Mutating an antibody Fv against Toxin Y4kP

The target was Toxin Y4kP: MSRKRIRWTKRALRRLDEIGAHIEKDNPEAAARVIARIVTAAEHLAEQPAMGRIGRIKATRELVLVDIPYIVPYRINGDTVEIVTVMHAAQRWPQTL

The starting Fv, numbered sequentially along each chain: VH: EVTLKESGPALVKPTQTLTLTCTFSGFSLRSSGMAVGWIRQPPGKALEWLANIYRNDIKFYNPSLKNRLTISKDTSKNQVVLTMTNMDPVDTATYYCARLSIDDESVWGQGTMVTVSS VL: DIQMTQSPSSLSASVGDRVTITCLASEDIDDDLAWYQQKPGKAPKLLIYAADNLASGVPSRFSGSGSGTDYTLTISSLQPEDFATYYCQQGHITPSTFGGGTKVEIK

Co-folded model of the target and the binder:
Amino acid sequence: MSRKRIRWTKRALRRLDEIGAHIEKDNPEAAARVIARIVTAAEHLAEQPAMGRIGRIKATRELVLVDIPYIVPYRINGDTVEIVTVMHAAQRWPQTL
Amino acid sequence: EVTLKESGPALVKPTQTLTLTCTFSGFSLRSSGMAVGWIRQPPGKALEWLANIYRNDIKFYNPSLKNRLTISKDTSKNQVVLTMTNMDPVDTATYYCARLSIDDESVWGQGTMVTVSS
Amino acid sequence: DIQMTQSPSSLSASVGDRVTITCLASEDIDDDLAWYQQKPGKAPKLLIYAADNLASGVPSRFSGSGSGTDYTLTISSLQPEDFATYYCQQGHITPSTFGGGTKVEIK
Repeated sequence: MSRKRIRWTKRALRRLDEIGAHIEKDNPEAAARVIARIVTAAEHLAEQPAMGRIGRIKATRELVLVDIPYIVPYRINGDTVEIVTVMHAAQRWPQTL
Repeated sequence: EVTLKESGPALVKPTQTLTLTCTFSGFSLRSSGMAVGWIRQPPGKALEWLANIYRNDIKFYNPSLKNRLTISKDTSKNQVVLTMTNMDPVDTATYYCARLSIDDESVWGQGTMVTVSS
Repeated sequence: DIQMTQSPSSLSASVGDRVTITCLASEDIDDDLAWYQQKPGKAPKLLIYAADNLASGVPSRFSGSGSGTDYTLTISSLQPEDFATYYCQQGHITPSTFGGGTKVEIK
């Protein structure tokens, strides 16, 4: 199976910036580690696009990170994986993405 | 006032590596949503995006130039560096850096012309 | 990658004319479309961001509209300084991509 290309939406990039900014108020090193962990996890979808569970939002899958409280909704679209957003596990989910 | 200035060689020989530095003022890569990117324009042709780097160190590259581009930042110096390997005459272009923050208006540098020839 | 198709590729117009330029995206770009003006030998200048927001210092004769995949730049009354090449750019999804440009020339 060929490797998929990862595409990031502006919404997902904005969420990464918000997450990093929130954490770095108290712990800049932790902020960097959390952001790197999320990005690395999403990159694994290039080789294993179906590893996430079926998503709560129609036509999405979710990559659940067990070591940090984040979930990465995504779509598989041909030869690409689109990262739709990044959610905190306690966050209320939108009805559409 | 936000300004960006590109610096690097005006002439590069085929197969050499191009290194371009973007030095900017009036904003910081530490600020929320900040990103800097590189765009090029061959003479008489359309704009082509090359790479972006965000304050959280996420990097994106034009896939048609895969494995030739590297982008990095030095936040304390207000600099972003683009490296492009294995230059070819078709890479002759004006190279721009720009502030491309997530939610703010883009601001572009004046550009620097790079000619690739023997 | 999202393909941006501009039309027309060029047009000729007179001072005072109303000019429209269209940009079609190959996918929905959620209004994340910018318009730039570029004069020969100069860097692109941002005119419109987020489909319909006028950038700082840009004259009100410029306006943007559209949604989904279809976007339009309008110049309500063309001025001598508006003869330039115009580009659209989507910022919704990486990699960001540009249209092929529209050259506006003196008739």

All structures and effects on binding were computed rather than measured.

1. The first candidate changed VH serine 32 to glycine in CDR-H1, where the serine hydrogen-bonded to target Asp17. The variant was expected to bind far more weakly than the starting design, which remained the incumbent. Gly32 only grazed Asp17, and VH Arg55 lost its bond to that residue's backbone. Having no side chain here may have loosened the loop and unsettled its neighbours.

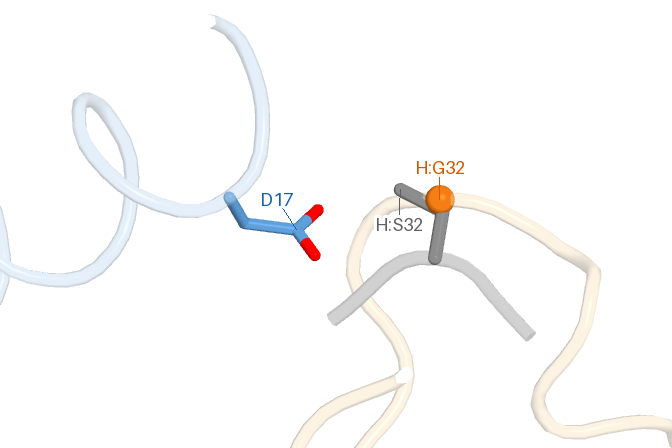
VH serine 32 to glycine beside target Asp17, with the old side chain gray, the new residue orange and the target blue. Each close-up shows one of several predicted models, with close polar atoms joined by dashes; the text counts only contacts that most of the models share.

2. Next came VH arginine 55 to histidine and phenylalanine 60 to tryptophan, both in CDR-H2. Arg55 formed salt bridges with target Asp17 and Glu24, bonded to the Asp17 backbone and touched Ala21, while Phe60 rested against target Trp8 and Leu13. The pair was predicted to strongly disfavor binding and was dropped. No reliable bound structure emerged, leaving lost charge and added bulk as possible causes.

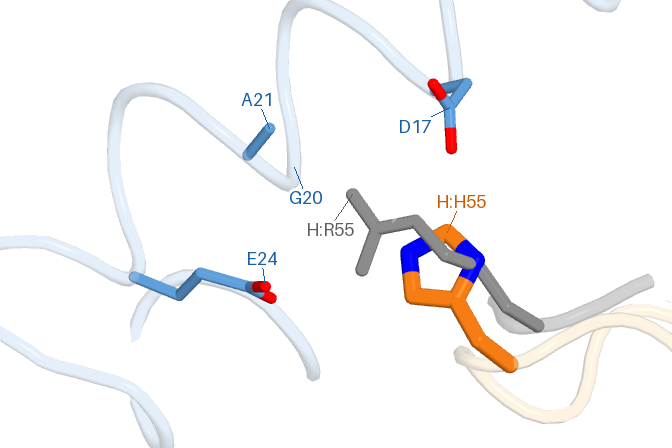
VH arginine 55 to histidine, overlaid on the earlier pose, with target Asp17, Gly20, Ala21 and Glu24.

3. One mutation was made in CDR-H3: VH isoleucine 102 to glycine. The isoleucine lay against target Lys10, Leu13 and Arg14, and its backbone bonded to Lys10. The predicted outcome was a steep decline in binding, so the incumbent stayed. Only the backbone bond survived, and VH Arg55 lost both links to target Asp17. Nonpolar bulk here probably helped seat the antibody on the target helix.

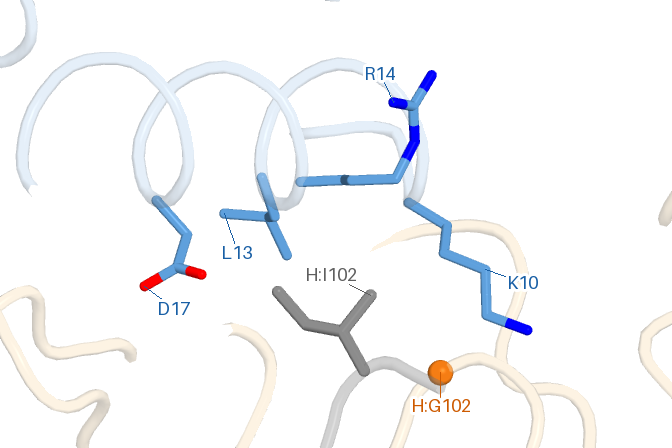
VH isoleucine 102 to glycine, with target Lys10, Leu13, Arg14 and Asp17.

4. In CDR-L3, VL histidine 92 to tyrosine was paired with threonine 94 to tyrosine. His92 shared a backbone hydrogen bond with target Lys10, and Thr94 touched target Trp8 and bonded twice to its backbone. With both tyrosines present, the modelled hold stayed about the same, and the incumbent was kept. The pose shifted: Tyr92 met target Arg7, Tyr94 found no steady partner, and VL Glu27 moved its salt bridge from target Arg7 to Arg5, which VL Asp1 released. Gains and losses may have cancelled.

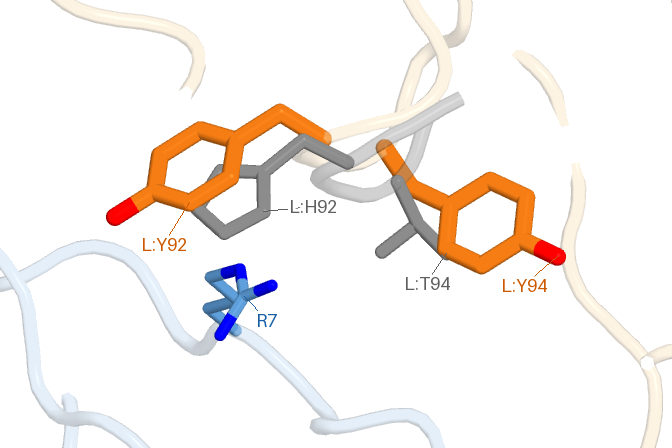
VL histidine 92 and threonine 94 to tyrosine near target Arg7, with the old binder overlaid on the new pose.

5. VH glycine 33 to histidine altered a CDR-H1 residue whose backbone bonded to target Asp17. This candidate was expected to bind much more weakly than the incumbent and was set aside. It could not be placed confidently on the target. Glycine may have allowed a close approach or loop shape that a ring made harder.

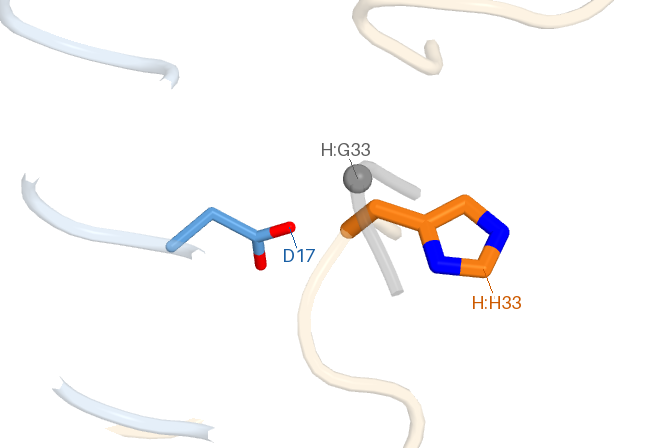
VH glycine 33 to histidine, with target Asp17.

6. VH glycine 33 to tyrosine put a different ring at the same backbone contact with target Asp17. It was computed to disfavor binding heavily, so glycine stayed. No dependable pose was available to explain this, though similar results from two rings suggested that size mattered more than their particular chemistry.

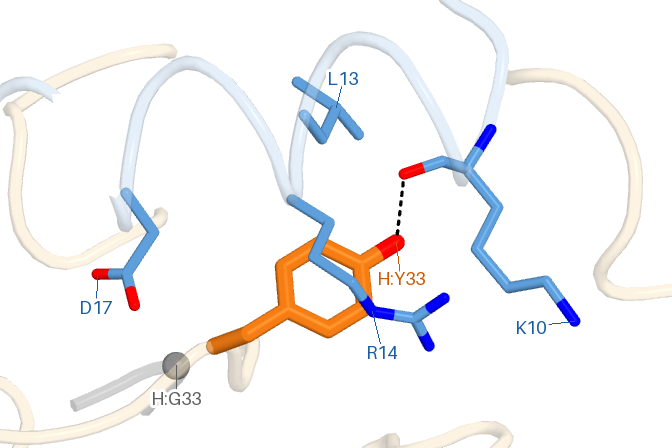
VH glycine 33 to tyrosine, with target Lys10, Leu13, Arg14 and Asp17.

7. VH arginine 55 to histidine was then made alone, replacing the bridge to target Asp17 and Glu24. The outcome was a large predicted decline, and arginine was retained. The pose was uncertain, but this mutation evidently did harm without VH Trp60. Histidine is shorter and mostly neutral, so it probably could not serve both carboxylates.

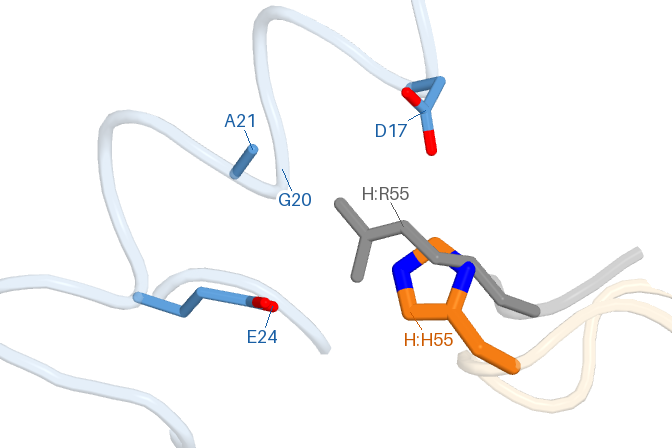
VH arginine 55 to histidine alone, overlaid on the earlier pose, with target Asp17, Gly20, Ala21 and Glu24.

8. This candidate combined VH asparagine 56 to leucine, in CDR-H2, with VL histidine 92 to tyrosine. Asn56 touched target Ile35, and His92 bonded to the backbone of target Lys10. Provided both were present, the hold was predicted to tighten, and this became the incumbent. Leu56 contacted target Gly20 as well as Ile35, plausibly a better match for that nonpolar patch. Tyr92 kept the backbone bond and added a hydrogen bond to target Glu82, while VL Ile93 gained contact with target Trp8 and VL Glu27 no longer sat near Glu82's like charge. Neither mutation could be credited alone.

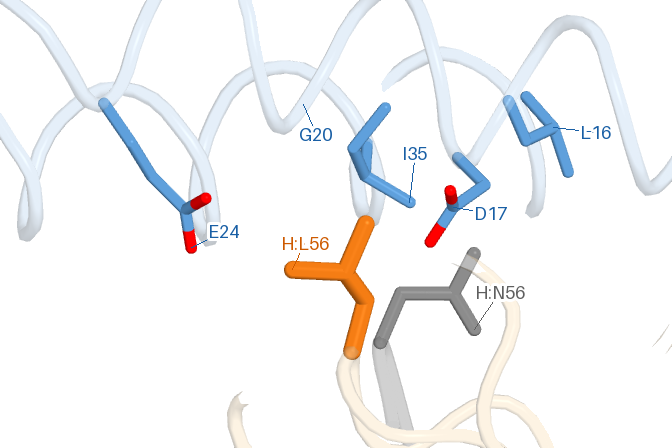
VH asparagine 56 to leucine, with target Leu16, Asp17, Gly20, Glu24 and Ile35.

9. Three mutations came together: VH arginine 55 to methionine, VH isoleucine 102 to glutamate and, in CDR-L1, VL aspartate 32 to glutamate. On the target, Arg55 paired with Asp17 and Glu24, Ile102 covered Lys10, Leu13 and Arg14, and Asp32 formed a salt bridge with Lys10. Far weaker binding was expected than for the incumbent, and none was kept. Without a trustworthy pose, removing a positive charge and putting an acid beside target Leu13 were only suspects.

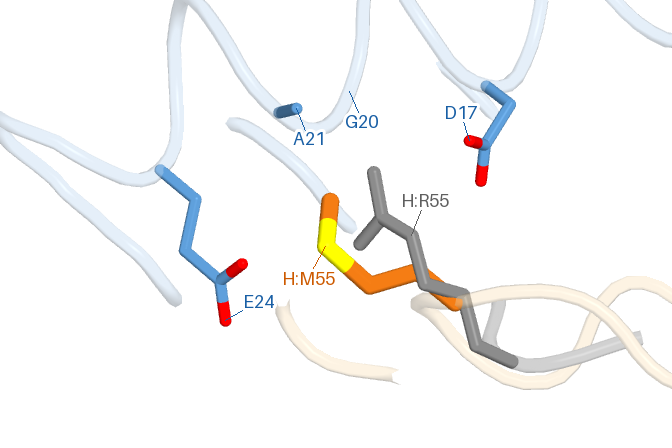
VH arginine 55 to methionine, with target Asp17, Gly20, Ala21 and Glu24.

10. VH arginine 55 to lysine was joined by VH isoleucine 58 to arginine and VL isoleucine 93 to aspartate. Arg55 held the two target acids, Ile58 in CDR-H2 touched target Leu16 and Ile35, and Ile93 in CDR-L3 lay along target Arg7, Trp8, Thr9 and Glu82. The set was predicted to strongly disfavor binding and was discarded. No clear pose emerged. Lysine preserved the charge, but both isoleucine sites acquired charges that were probably costly to bury.

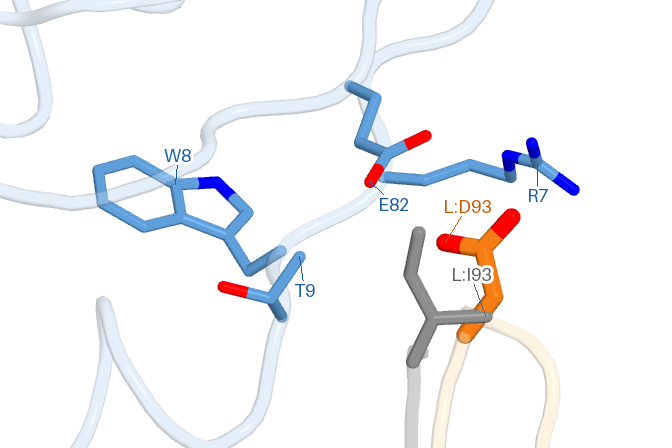
VL isoleucine 93 to aspartate, overlaid on the earlier pose, with target Arg7, Trp8, Thr9 and Glu82.

11. Two mutations were made: VH serine 32 to threonine, at the hydrogen bond to target Asp17, and VL isoleucine 93 to proline, against target Arg7, Trp8, Thr9 and Glu82. The computed outcome was a decline, and the incumbent stood. Thr32 touched Asp17 without bonding, and Pro93 kept only Arg7 and Trp8. Salt bridges from VL Asp1 to target Arg5 and VL Asp32 to target Lys10 also vanished, perhaps because proline changed how VL sat.

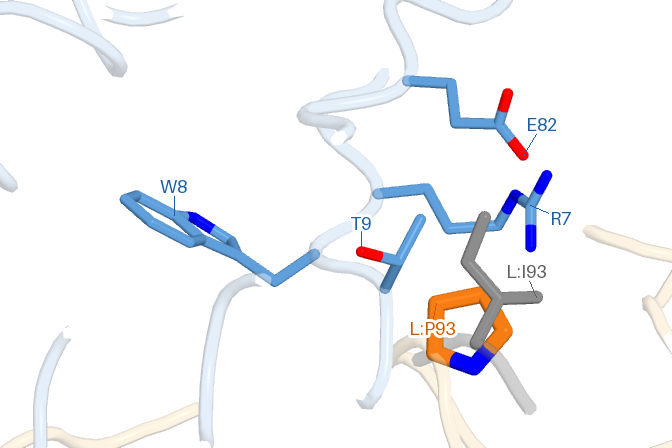
VL isoleucine 93 to proline, with target Arg7, Trp8, Thr9 and Glu82.

12. VH glycine 33 to histidine returned at the backbone contact with target Asp17, now alongside VH Leu56 and VL Tyr92. With histidine present, the hold was predicted to loosen, so glycine stayed. His33 kept the backbone bond and added another hydrogen bond to Asp17, and VL Tyr92 reached target Thr9. These contacts did not explain the decline; strain in the loop was one possibility.

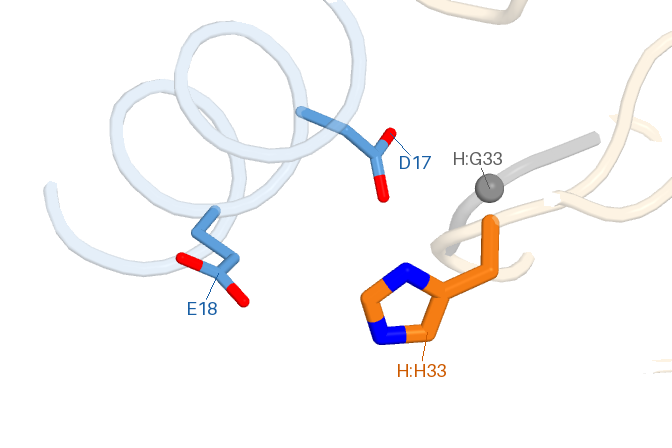
VH glycine 33 to histidine, with target Asp17 and Glu18.

13. VH phenylalanine 60 to serine came with VL aspartate 32 to tryptophan. Phe60 sat against target Trp8 and Leu13, and Asp32 paired with target Lys10. The variant was expected to bind much more weakly than the incumbent and was dropped. Its placement was unreliable, but it probably sacrificed a hydrophobic contact and a salt bridge at once.

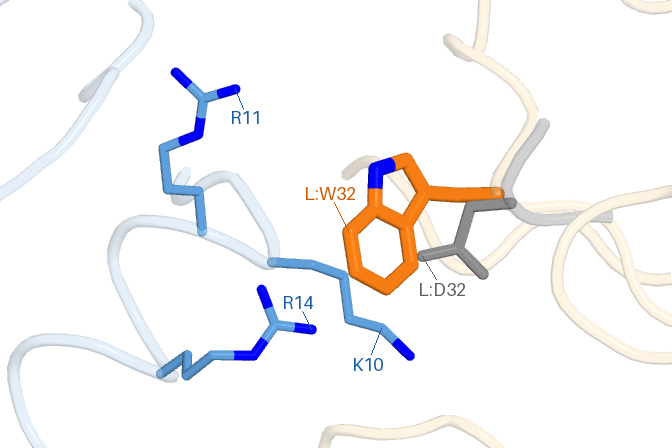
VL aspartate 32 to tryptophan, with target Lys10, Arg11 and Arg14.

14. VH phenylalanine 60 to leucine, on its own, replaced the ring against target Trp8 and Leu13. The mutation was predicted to favor binding and joined the incumbent. Leu60 touched the same two residues, so the contacts offered no explanation. A smaller, still hydrophobic side chain may simply have fitted more comfortably.

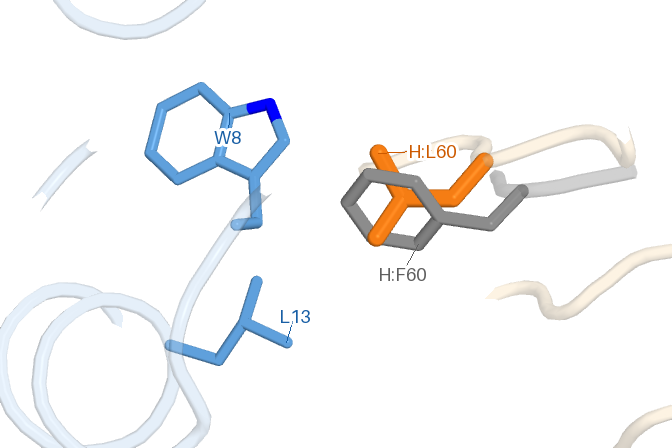
VH phenylalanine 60 to leucine, with target Trp8 and Leu13.

15. The next pair was VH aspartate 103 to tryptophan, in CDR-H3, and VL threonine 94 to phenylalanine. Asp103 formed a salt bridge with target Arg14, and Thr94 touched and bonded to target Trp8. The predicted outcome was a decline, and neither was kept. Trp103 merely leaned on Arg14, while Phe94 kept the backbone-to-backbone bond with Trp8 and reached target Leu13. VH Tyr54 and Ile102 both lost Leu13, and Ile102 also left target Lys10, though it gained a backbone bond to Arg14. The missing salt bridge and disturbed packing were both plausible costs.

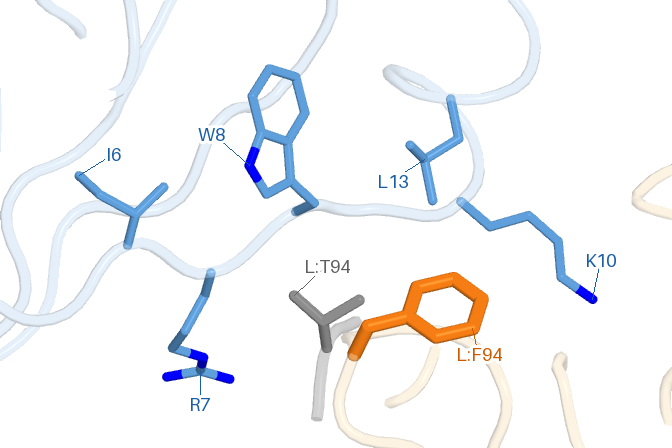
VL threonine 94 to phenylalanine, with target Ile6, Arg7, Trp8, Lys10 and Leu13.

16. This candidate carried VH serine 32 to lysine, VH isoleucine 102 to phenylalanine and VL threonine 94 to tyrosine. On the target, Ser32 bonded to Asp17, Ile102 covered Lys10, Leu13 and Arg14, and Thr94 held Trp8. With all three present, the hold was predicted to tighten, making this the incumbent. Lys32 traded the hydrogen bond for contact with target Ala21. Phe102 kept the isoleucine's partners, extended to Asp17 and made a backbone bond to Arg14. Tyr94 retained the backbone-to-backbone bond with Trp8 and lay against Leu13. Broader coverage of the helix probably helped, though no mutation's share was isolated.

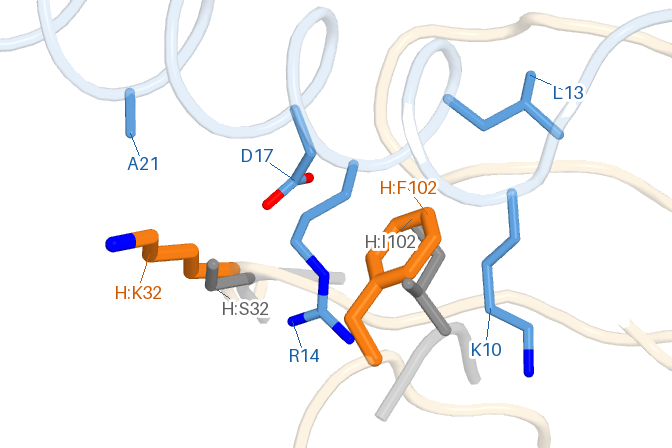
VH isoleucine 102 to phenylalanine and serine 32 to lysine, with target Lys10, Leu13, Arg14, Asp17 and Ala21.

Candidate 16 was the best overall, predicted to bind far better than the start, with a confidently modelled interface. It carried VH Lys32, Leu56, Leu60 and Phe102, plus VL Tyr92 and Tyr94.

Its sequence: VH: EVTLKESGPALVKPTQTLTLTCTFSGFSLRSKGMAVGWIRQPPGKALEWLANIYRLDIKLYNPSLKNRLTISKDTSKNQVVLTMTNMDPVDTATYYCARLSFDDESVWGQGTMVTVSS VL: DIQMTQSPSSLSASVGDRVTITCLASEDIDDDLAWYQQKPGKAPKLLIYAADNLASGVPSRFSGSGSGTDYTLTISSLQPEDFATYYCQQGYIYPSTFGGGTKVEIK

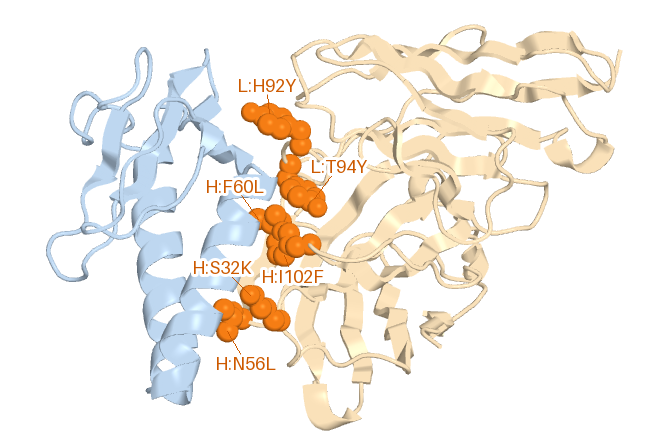
The final complex, with the target pale blue, the binder pale orange and side chains that differ from the start as orange spheres.

Against this target, the predictions favored a hydrophobic centre bordered by complementary charges. The centre took a large nonpolar side chain at VH 102, leucine over phenylalanine at VH 60 against target Trp8 and Leu13, and aliphatic residues at VH 56, VH 58 and VL 93. Around it, VH Arg55 paired with target Asp17 and Glu24, VH Asp103 with target Arg14, and VL Asp32 with target Lys10. Backbone bonds came from VH Gly33 and VL 92 and 94, where the tyrosines were favored only in combination with VH mutations.

The predictions argued most directly against glycine at VH 32 or 102, rings at VH 33 and histidine at VH 55. Combined mutations also cautioned against putting charges on the nonpolar contacts, removing salt bridges or placing proline at VL 93.